Substitutions in a minibinder against DhaM

The target was DhaM, the phosphoryl donor subunit of dihydroxyacetone kinase, from Bacillota.

Target sequence: MVGIVVVSHSFDLAKDIKKLCKEIASNAHIAAAGGTEDGRFGTDVKRIIDAINEVYSEDGVIIIFDMGSAYNSAEMAVDCIDECKKDKIEIIDTAFVEGSLTAAVEAGIGKNIDEIKRILNTMCLNKMP

Starting binder sequence: GPYRIPDPELAAKVLRSLEKHIRRFARQAAENVTPESEDWVRSNYEWFRSVGDILAASPLSPADRALLDALRREADRAYDDFFRELRQ

The two are predicted to dock like this:
């Protein structure tokens, strides 16, 4: 099953999105990364790495982010992940709430990373820096 | 808690990722000197400063500290050049 990581500058927002996704798609493999303990970094790269590793499988991982700084931190996290996993991890520019819900549902019914990416690209907001 | 990276291997990987980001930023900022790019330039520069401060507090080799210092100067230069050229 494709794993989903939701990355936000806000800890509470990422957690609430994860909770909502699990209510709609209870079997989804989803992790949240957001905020820092004292707010200095915005989005914690280590927390994103841990979230990726939590949901990683041979089916890959989709990362969805809320803002441009979260994208930078997600890209940095992927740069730090083991080389053998990197080509199975995709950072997708899509609507944060609607895209995360869609990704969770589609992953839960067995869609692969390319199928999910096509759907998410229809909701692109050009948030990438 | 202190925002530093206690693992030297992770700190080195973060530095290499920061190098990639700063080099790309410097190129893109120089190529896109327009008012529409201003918020993007400010946002990226603030992010580089934040990561740079974390790395400065982290266990880096002397060579990697020198690289960090050079990268921070490159980001500062690209930022300053963008706003100088934007004015004229």
């Amino acid at each position: 099953m494709v794993g989903i990581v939701v990355v936000s500058h806000s800890f509470d927002l990422a957690k609430d999105i994860k909770k909502l996704c699990k209510e709609i798609a209870s079997n989804a493999h989803i992790a949240a990364a957001g905020g820092t303990e004292d707010g200095r970094f915005g989005t914690d790269v280590k927390r994103i790495i841990d979230a990726i590793n939590e949901v990683y499988s041979e089916d890959g991982v989709i990362i969805i982010f809320d803002m441009g700084s979260a994208y930078n931190s997600a890209e940095m996290a992927v740069d730090c992940i083991d080389e053998c996993k990197k080509d199975k991890i995709e950072i997708i520019d899509t609507a944060f709430v609607e895209g995360s819900l869609t990704a969770a549902v589609e992953a839960g019914i067995g869609k692969n990373i390319d199928e999910i990416k096509r759907i998410l690209n229809t909701m692109c907001l050009n948030k990438m820096p | 808690g202190p925002y530093r990276i206690p693992d030297p291997e992770l700190a080195a990987k973060v530095l290499r990722s920061l190098e990639k980001h700063i080099r790309r930023f410097a190129r893109q900022a120089a190529e896109n000197v327009t008012p529409e790019s201003e918020d993007w330039v400010r946002s990226n520069y603030e992010w580089f400063r934040s990561v740079g401060d974390i790395l400065a507090a982290s266990p880096l080799s002397p060579a990697d500290r020198a690289l960090l210092d050079a990268l921070r100067r490159e980001a500062d230069r690209a930022y300053d050049d963008f706003f100088r050229e934007l004015r004229q």

All structures and effects on binding described here were computed, and none has been tested by experiment.

Design 1. The first substitution was K20G, made in the starting binder, which served as the baseline. K20, on the binder's first helix, formed salt bridges with target E75 and D79. The change was predicted to hurt binding badly, and it was dropped. The variant could not be placed reliably on the target. Glycine removes the positive charge and also tends to destabilize helices, so either effect could have been responsible.

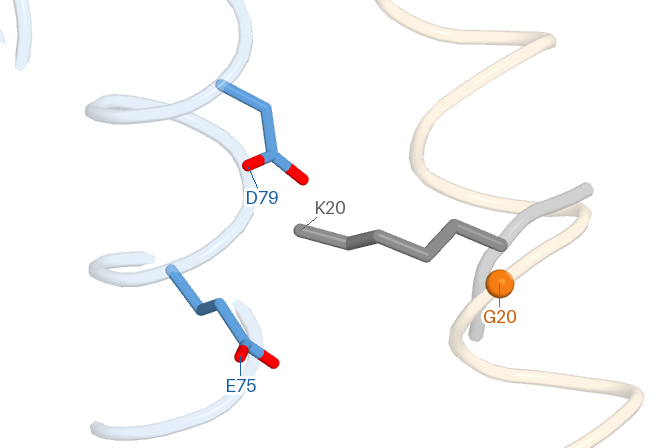
K20G is shown with target E75 and D79, with the old side chain in gray, the new one in orange and the target's residues in blue. Here and below, any dashes link polar atoms that lie close in one sampled model; only those that persist from model to model count as bonds in the text.

Design 2. R24Y replaced an arginine one turn further along the first helix, which formed a salt bridge with target E75. This variant was predicted to be a much weaker binder than the baseline and was not kept. No dependable binding mode emerged. Tyrosine can donate a hydrogen bond, but its neutral, rigid ring was probably a poor stand-in for a flexible cation.

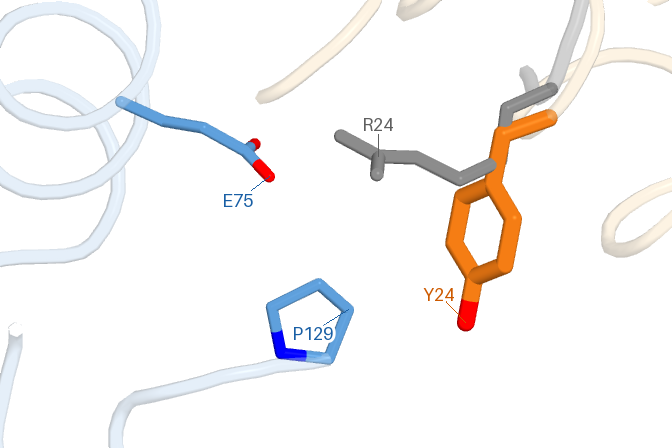
R24Y is shown with target E75 and P129.

Design 3. K13R exchanged one basic residue for another on the first helix, where K13 lay against target C80. Following K13R, the target was expected to be bound far worse than by the baseline, which stayed in place. The model gave no trustworthy arrangement of the complex. Since the charge was preserved, lysine's slimmer shape may have mattered, although its contact with C80 hardly explained so large an effect.

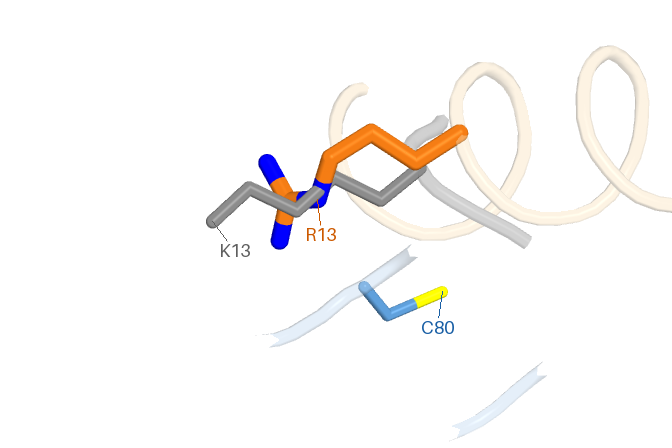
K13R is shown with target C80.

Design 4. S50E introduced an acid on the binder's second helix, where S50 rested against target F41. It was predicted to help binding, and this design became the baseline. E50 only grazed F41, and binder I54 lost its contact with that ring, so the contacts did not account for the gain. One possibility was a longer-range attraction to the neighboring target R40, though no salt bridge appeared. Glutamate also favors a helix more than serine does.

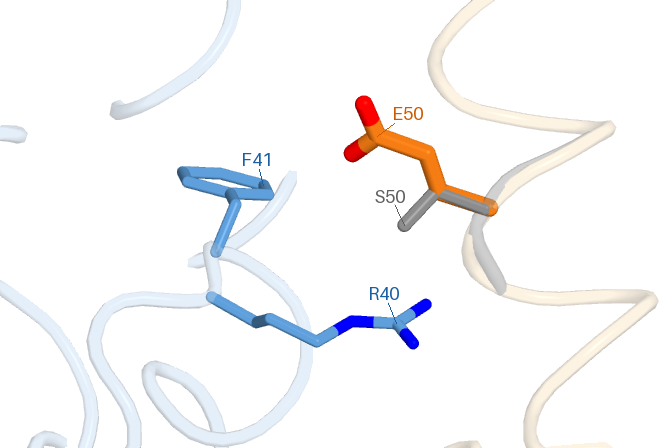
S50E is shown with target R40 and F41.

Design 5. L18Q, made in the S50E baseline, altered a first-helix leucine that only brushed target M76. The variant was computed to bind much more weakly than the baseline and was set aside. Q18 still brushed M76, but contacts shifted on the second helix. Binder W47 lost its hydrogen bond to target S73, V51 left target M76, and both V51 and I54 settled against target F41. This suggested that L18 helped position the helices against each other, a role poorly suited to a polar amide.

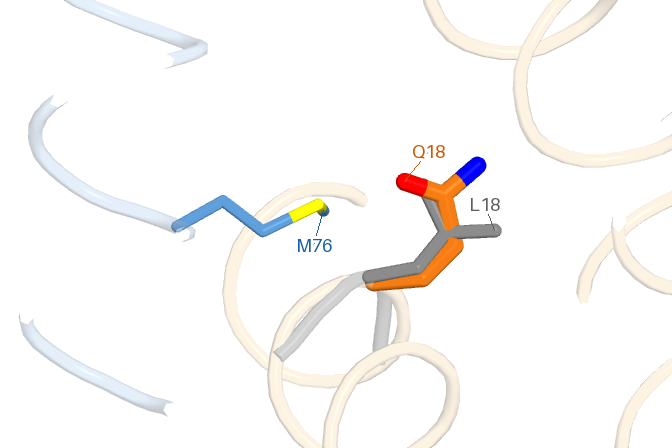
L18Q is shown with target M76.

Design 6. S17V changed a first-helix serine that sat against target M76 and D79 and hydrogen-bonded to D79. With this substitution, the target was predicted to be bound far less well, so the baseline was retained. The binder adopted a different pose, with V17 against target D16 and L20. Valine has no hydroxyl to offer D79, and its branched side chain may also have crowded the original site.

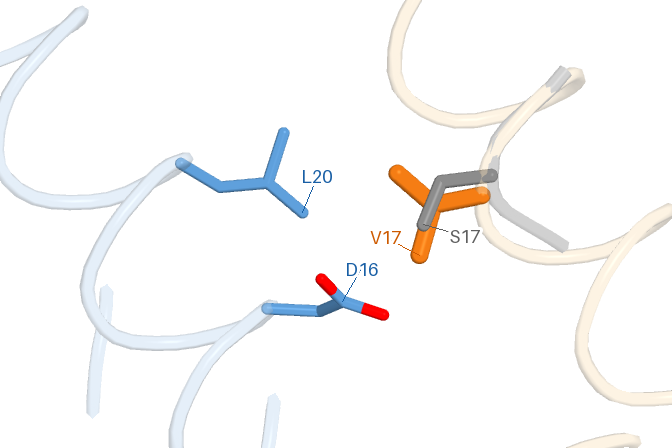
S17V is shown with target D16 and L20, with the earlier binder superimposed on the variant.

Design 7. S17A removed just the hydroxyl from the same serine, the group that bonded to target D79. This was predicted to do severe harm to binding, and it was discarded. No reliable pose was found. Alanine is small and favors helices, so crowding was an unlikely cause. The simplest reading of both substitutions at this position was that the hydrogen bond to D79 mattered.

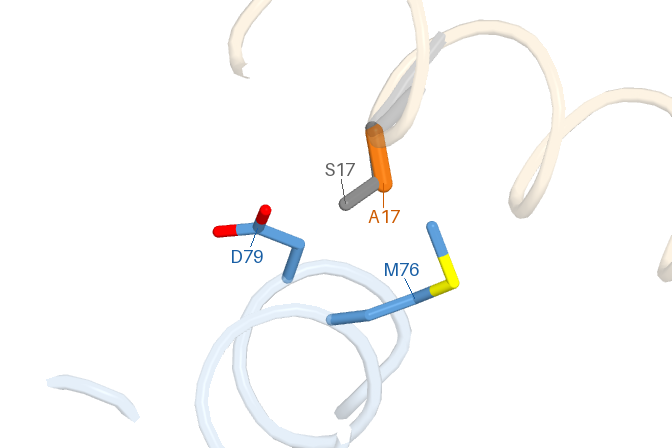
S17A is shown with target M76 and D79, with the variant superimposed on the earlier design.

Design 8. L18V put a shorter hydrophobic residue in place of the leucine at the edge of target M76. The L18V variant was a far weaker binder than the baseline in the prediction and was not carried forward. Its position on the target was left uncertain. Hydrophobicity alone was evidently insufficient, perhaps because valine has less reach than leucine and fits a helix less comfortably.

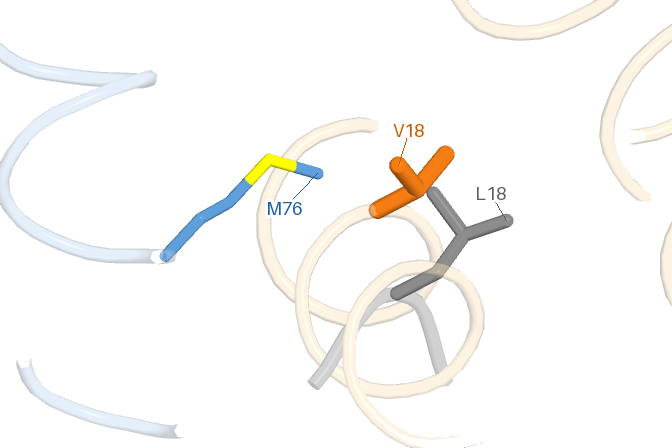
L18V is shown with target M76.

Design 9. K13E reversed the charge of the lysine lying against target C80. After this change, the target was expected to be held much more weakly than by the baseline, and K13 was kept. The complex could not be modeled with confidence. Repulsion from nearby target D79 might have contributed, but arginine had fared badly too, so the preference seemed to involve lysine's shape and not merely its charge.

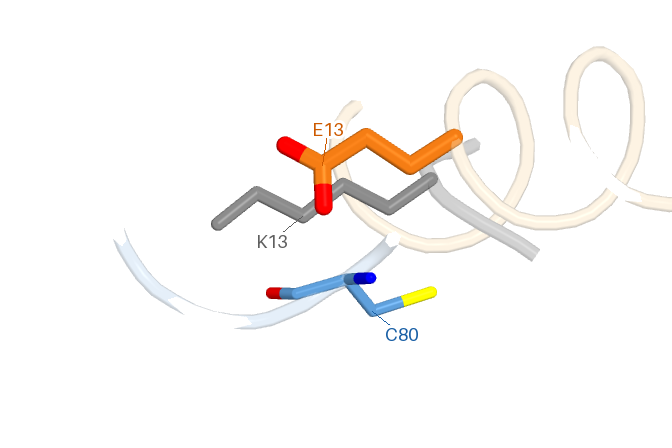
K13E is shown with target C80.

Design 10. L18A cut the leucine bordering target M76 back to a methyl group. The predicted effect was a large loss of binding, and the baseline stood. Again, no convincing pose emerged. Because alanine suits a helix well, missing hydrophobic bulk was the likelier cause. Together, the glutamine, valine and alanine variants suggested that L18 supported the binding surface despite having little direct contact with the target.

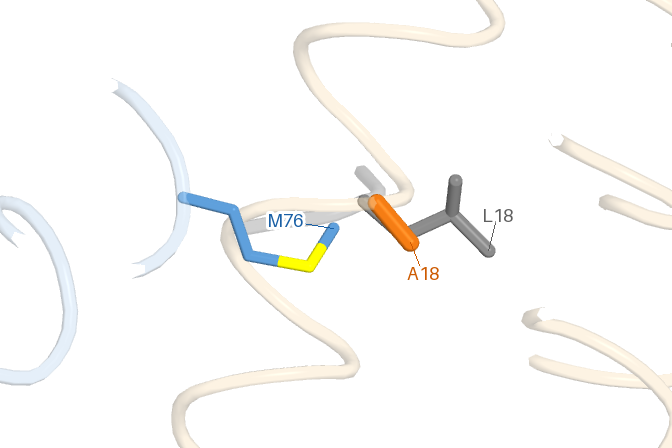
L18A is shown with target M76.

Design 11. E50A removed the second-helix acid, which was in marginal contact with target F41. This variant was predicted to be a weaker binder than the baseline, so E50 stayed. A50 made fuller contact with F41 than glutamate had, which implied that touching the ring was not the main value of this position. As alanine is an excellent helix former, the result pointed toward negative charge as the source of glutamate's advantage.

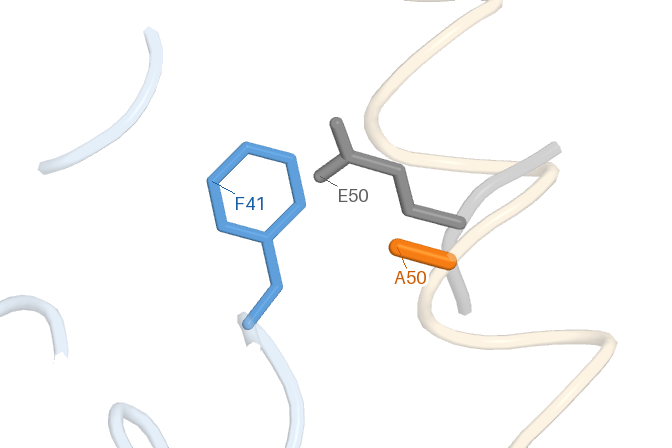
E50A is shown with target F41.

Design 12. K20H replaced the lysine that, in this baseline, formed a salt bridge with target D79. Following K20H, the target was predicted to be bound far worse, and the substitution was dropped. The binder had no well-defined placement. Histidine is shorter than lysine and mostly uncharged at neutral pH. Taken with the glycine result, this suggested that the target's acidic patch called for a long, positive side chain here.

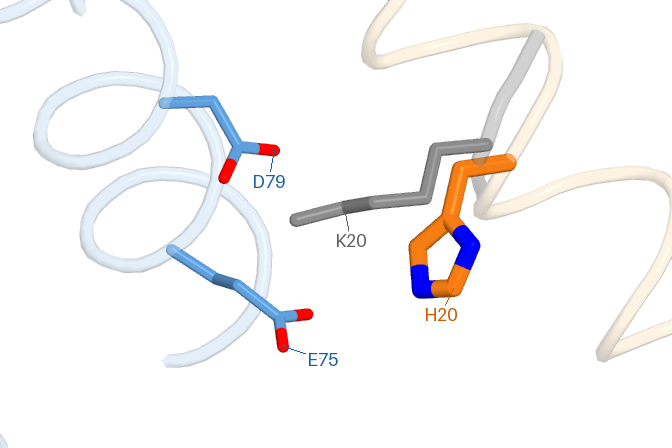
K20H is shown with target E75 and D79.

Design 13. H21Q changed a first-helix histidine that hydrogen-bonded to target E75 and lay against E75 and M76. It was predicted to improve binding, and S50E+H21Q became the baseline. Q21 kept a hydrogen bond to E75 while also resting against target N72 and bonding to its backbone. Elsewhere, binder K20 gained packing with E75, and V51 and I54 with target F41. Binder W40 lost contact with target P129, and W47 lost its hydrogen bond to target S73. Glutamine's flexible amide probably bridged N72 and E75 more readily than the histidine ring could.

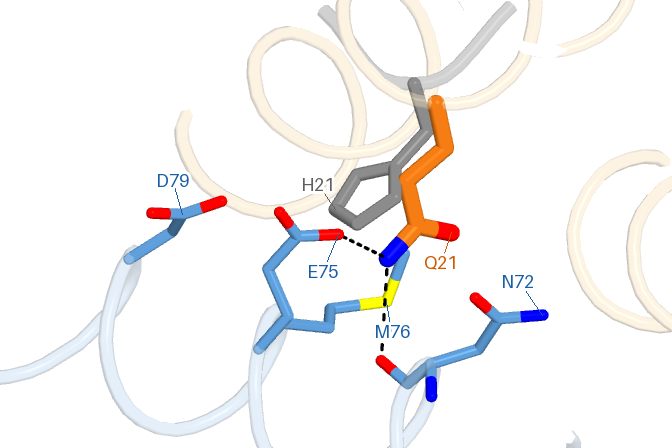
H21Q is shown with target N72, E75, M76 and D79.

Design 14. Y3R altered the binder's N-terminal loop, where Y3 leaned on target R40. The variant's predicted binding was about the same as the baseline's, and it was not adopted. R3 still lay against R40 and added a hydrogen bond to the backbone of target G39. It also brought positive charges close together, which may have canceled the benefit of that bond.

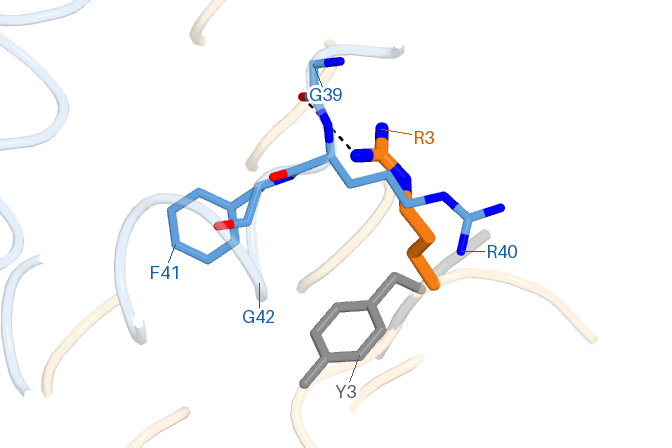
Y3R is shown with target G39, R40, F41 and G42.

Design 15. R24H replaced the arginine that was still paired with target E75 in the S50E+H21Q baseline. With histidine there, the target was expected to be bound much less tightly, and R24 was retained. H24 made only glancing contact with target P129. Binder W40 regained contact with P129, but K20 lost its own salt bridge to E75. A short, largely neutral ring apparently could not maintain the charge pairing around that glutamate.

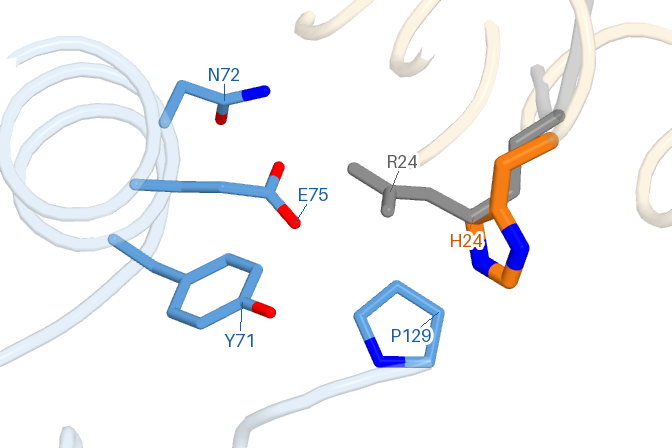
R24H is shown with target Y71, N72, E75 and P129.

Design 16. R24N put a small amide in place of the same arginine, the partner of target E75. This was predicted to hurt binding, though less severely than R24H, and it was not kept. N24 had no persistent contact with the target. Binder K20 lost both its packing and its salt bridge with E75, while W40 returned to target P129. The missing charge probably caused the decline, but the contacts did not explain why it was milder.

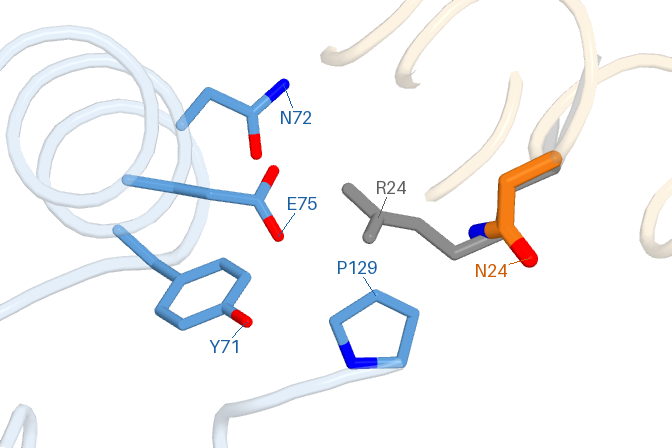
R24N is shown with target Y71, N72, E75 and P129.

Design 17. E50D shortened the second-helix acid, which in this baseline skimmed target G39, R40 and F41. The variant was computed to bind about as well as the baseline, and E50 was left in place. D50 made no lasting contact with the target. With either acid outperforming or matching the alternatives it was compared against, a general attraction toward R40 seemed more plausible than a specific fit.

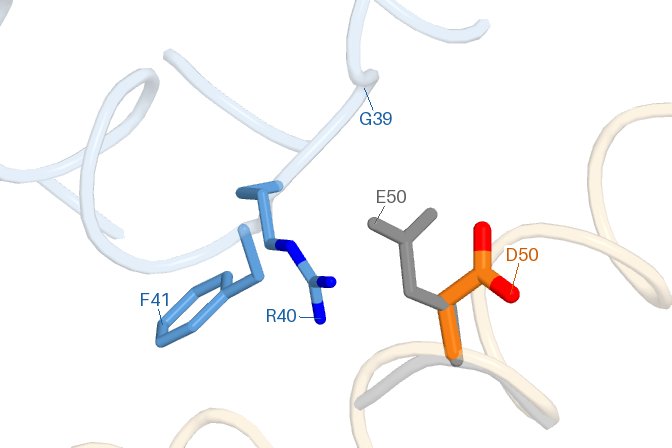
E50D is shown with target G39, R40 and F41.

Design 18. R24Y was tried again, now in the S50E+H21Q baseline, replacing the arginine bridged to target E75. The target was predicted to be bound far worse than by the baseline, and the design was discarded. This time a pose was obtained, in which Y24 only brushed target P129. Binder Q21 gained a further hydrogen bond to target N72 and W40 met P129, but K20 lost its packing and salt bridge with E75. The added contacts apparently could not make up for the lost charge pairing.

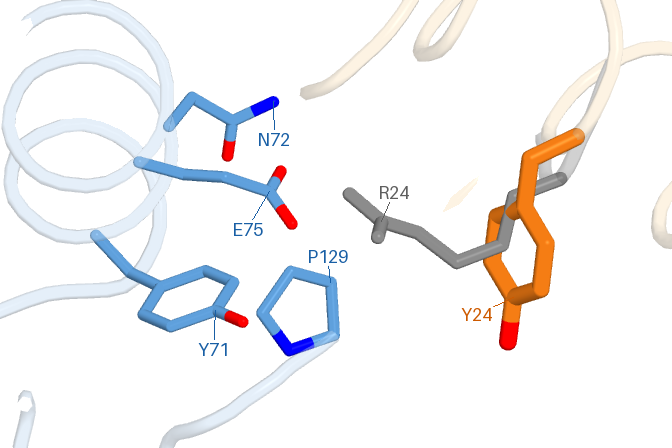
R24Y is shown with target Y71, N72, E75 and P129.

Design 19. R24Q offered a neutral amide, longer than asparagine, in place of the arginine that reached target E75. It was predicted to weaken binding sharply and was dropped. Q24 formed no stable contact with the target, although binder E50 came to rest against target F41. Every replacement tried at position 24 gave up the salt bridge and fared worse, which suggested that polarity could not substitute for positive charge.

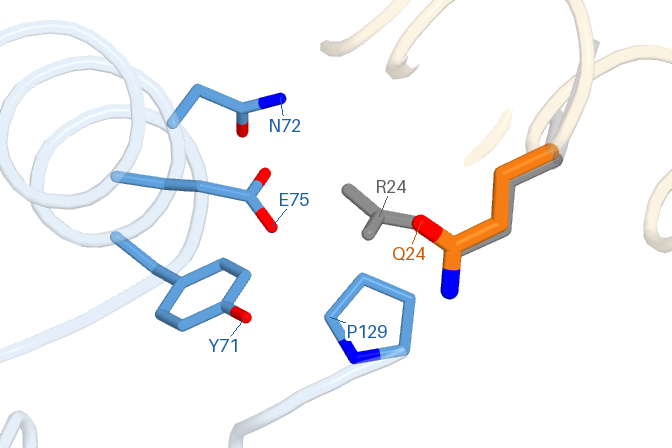
R24Q is shown with target Y71, N72, E75 and P129.

The best design overall was S50E+H21Q. It was predicted to bind far better than the starting binder, and its interface was modeled with confidence.

Final binder sequence: GPYRIPDPELAAKVLRSLEKQIRRFARQAAENVTPESEDWVRSNYEWFREVGDILAASPLSPADRALLDALRREADRAYDDFFRELRQ

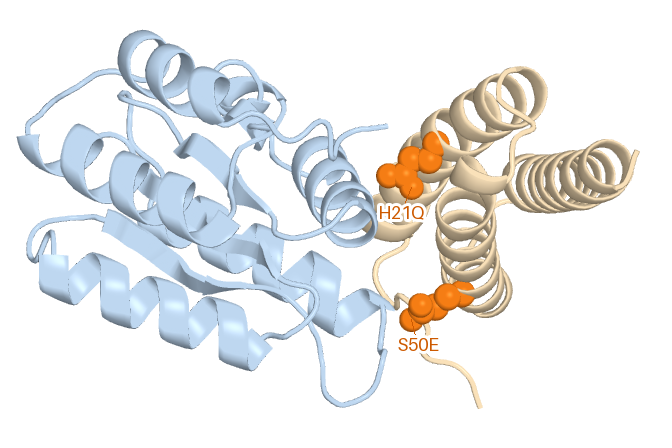
The whole final complex is shown with the target in pale blue, the binder in pale orange and the side chains of S50E+H21Q as orange spheres.

The predictions favored a first helix matched to the target's acidic E75 and D79. That meant long, positive side chains at binder K20 and R24, a small hydroxyl at S17 to bond with D79, and a flexible amide at Q21 to link target N72 and E75. They also favored keeping lysine at binder position 13, beside target C80, and leucine at position 18, probably for structural support. At binder position 50, near target R40, either acid served, while position 3 accepted tyrosine or arginine.

The rest of the modeled interface was largely hydrophobic. Binder I5, V14, W47, V51 and I54 gathered around target F41, with V14, W47 and V51 also covering M76. Binder L10 lay against target C80, and N44 hydrogen-bonded to target N72. These positions were never substituted, so their importance was inferred from contacts alone. The changes to avoid, according to the predictions, were neutral residues at binder positions 20 and 24, loss of the S17 hydroxyl, smaller or polar replacements for L18, arginine or glutamate at position 13, and removal of the negative charge at position 50.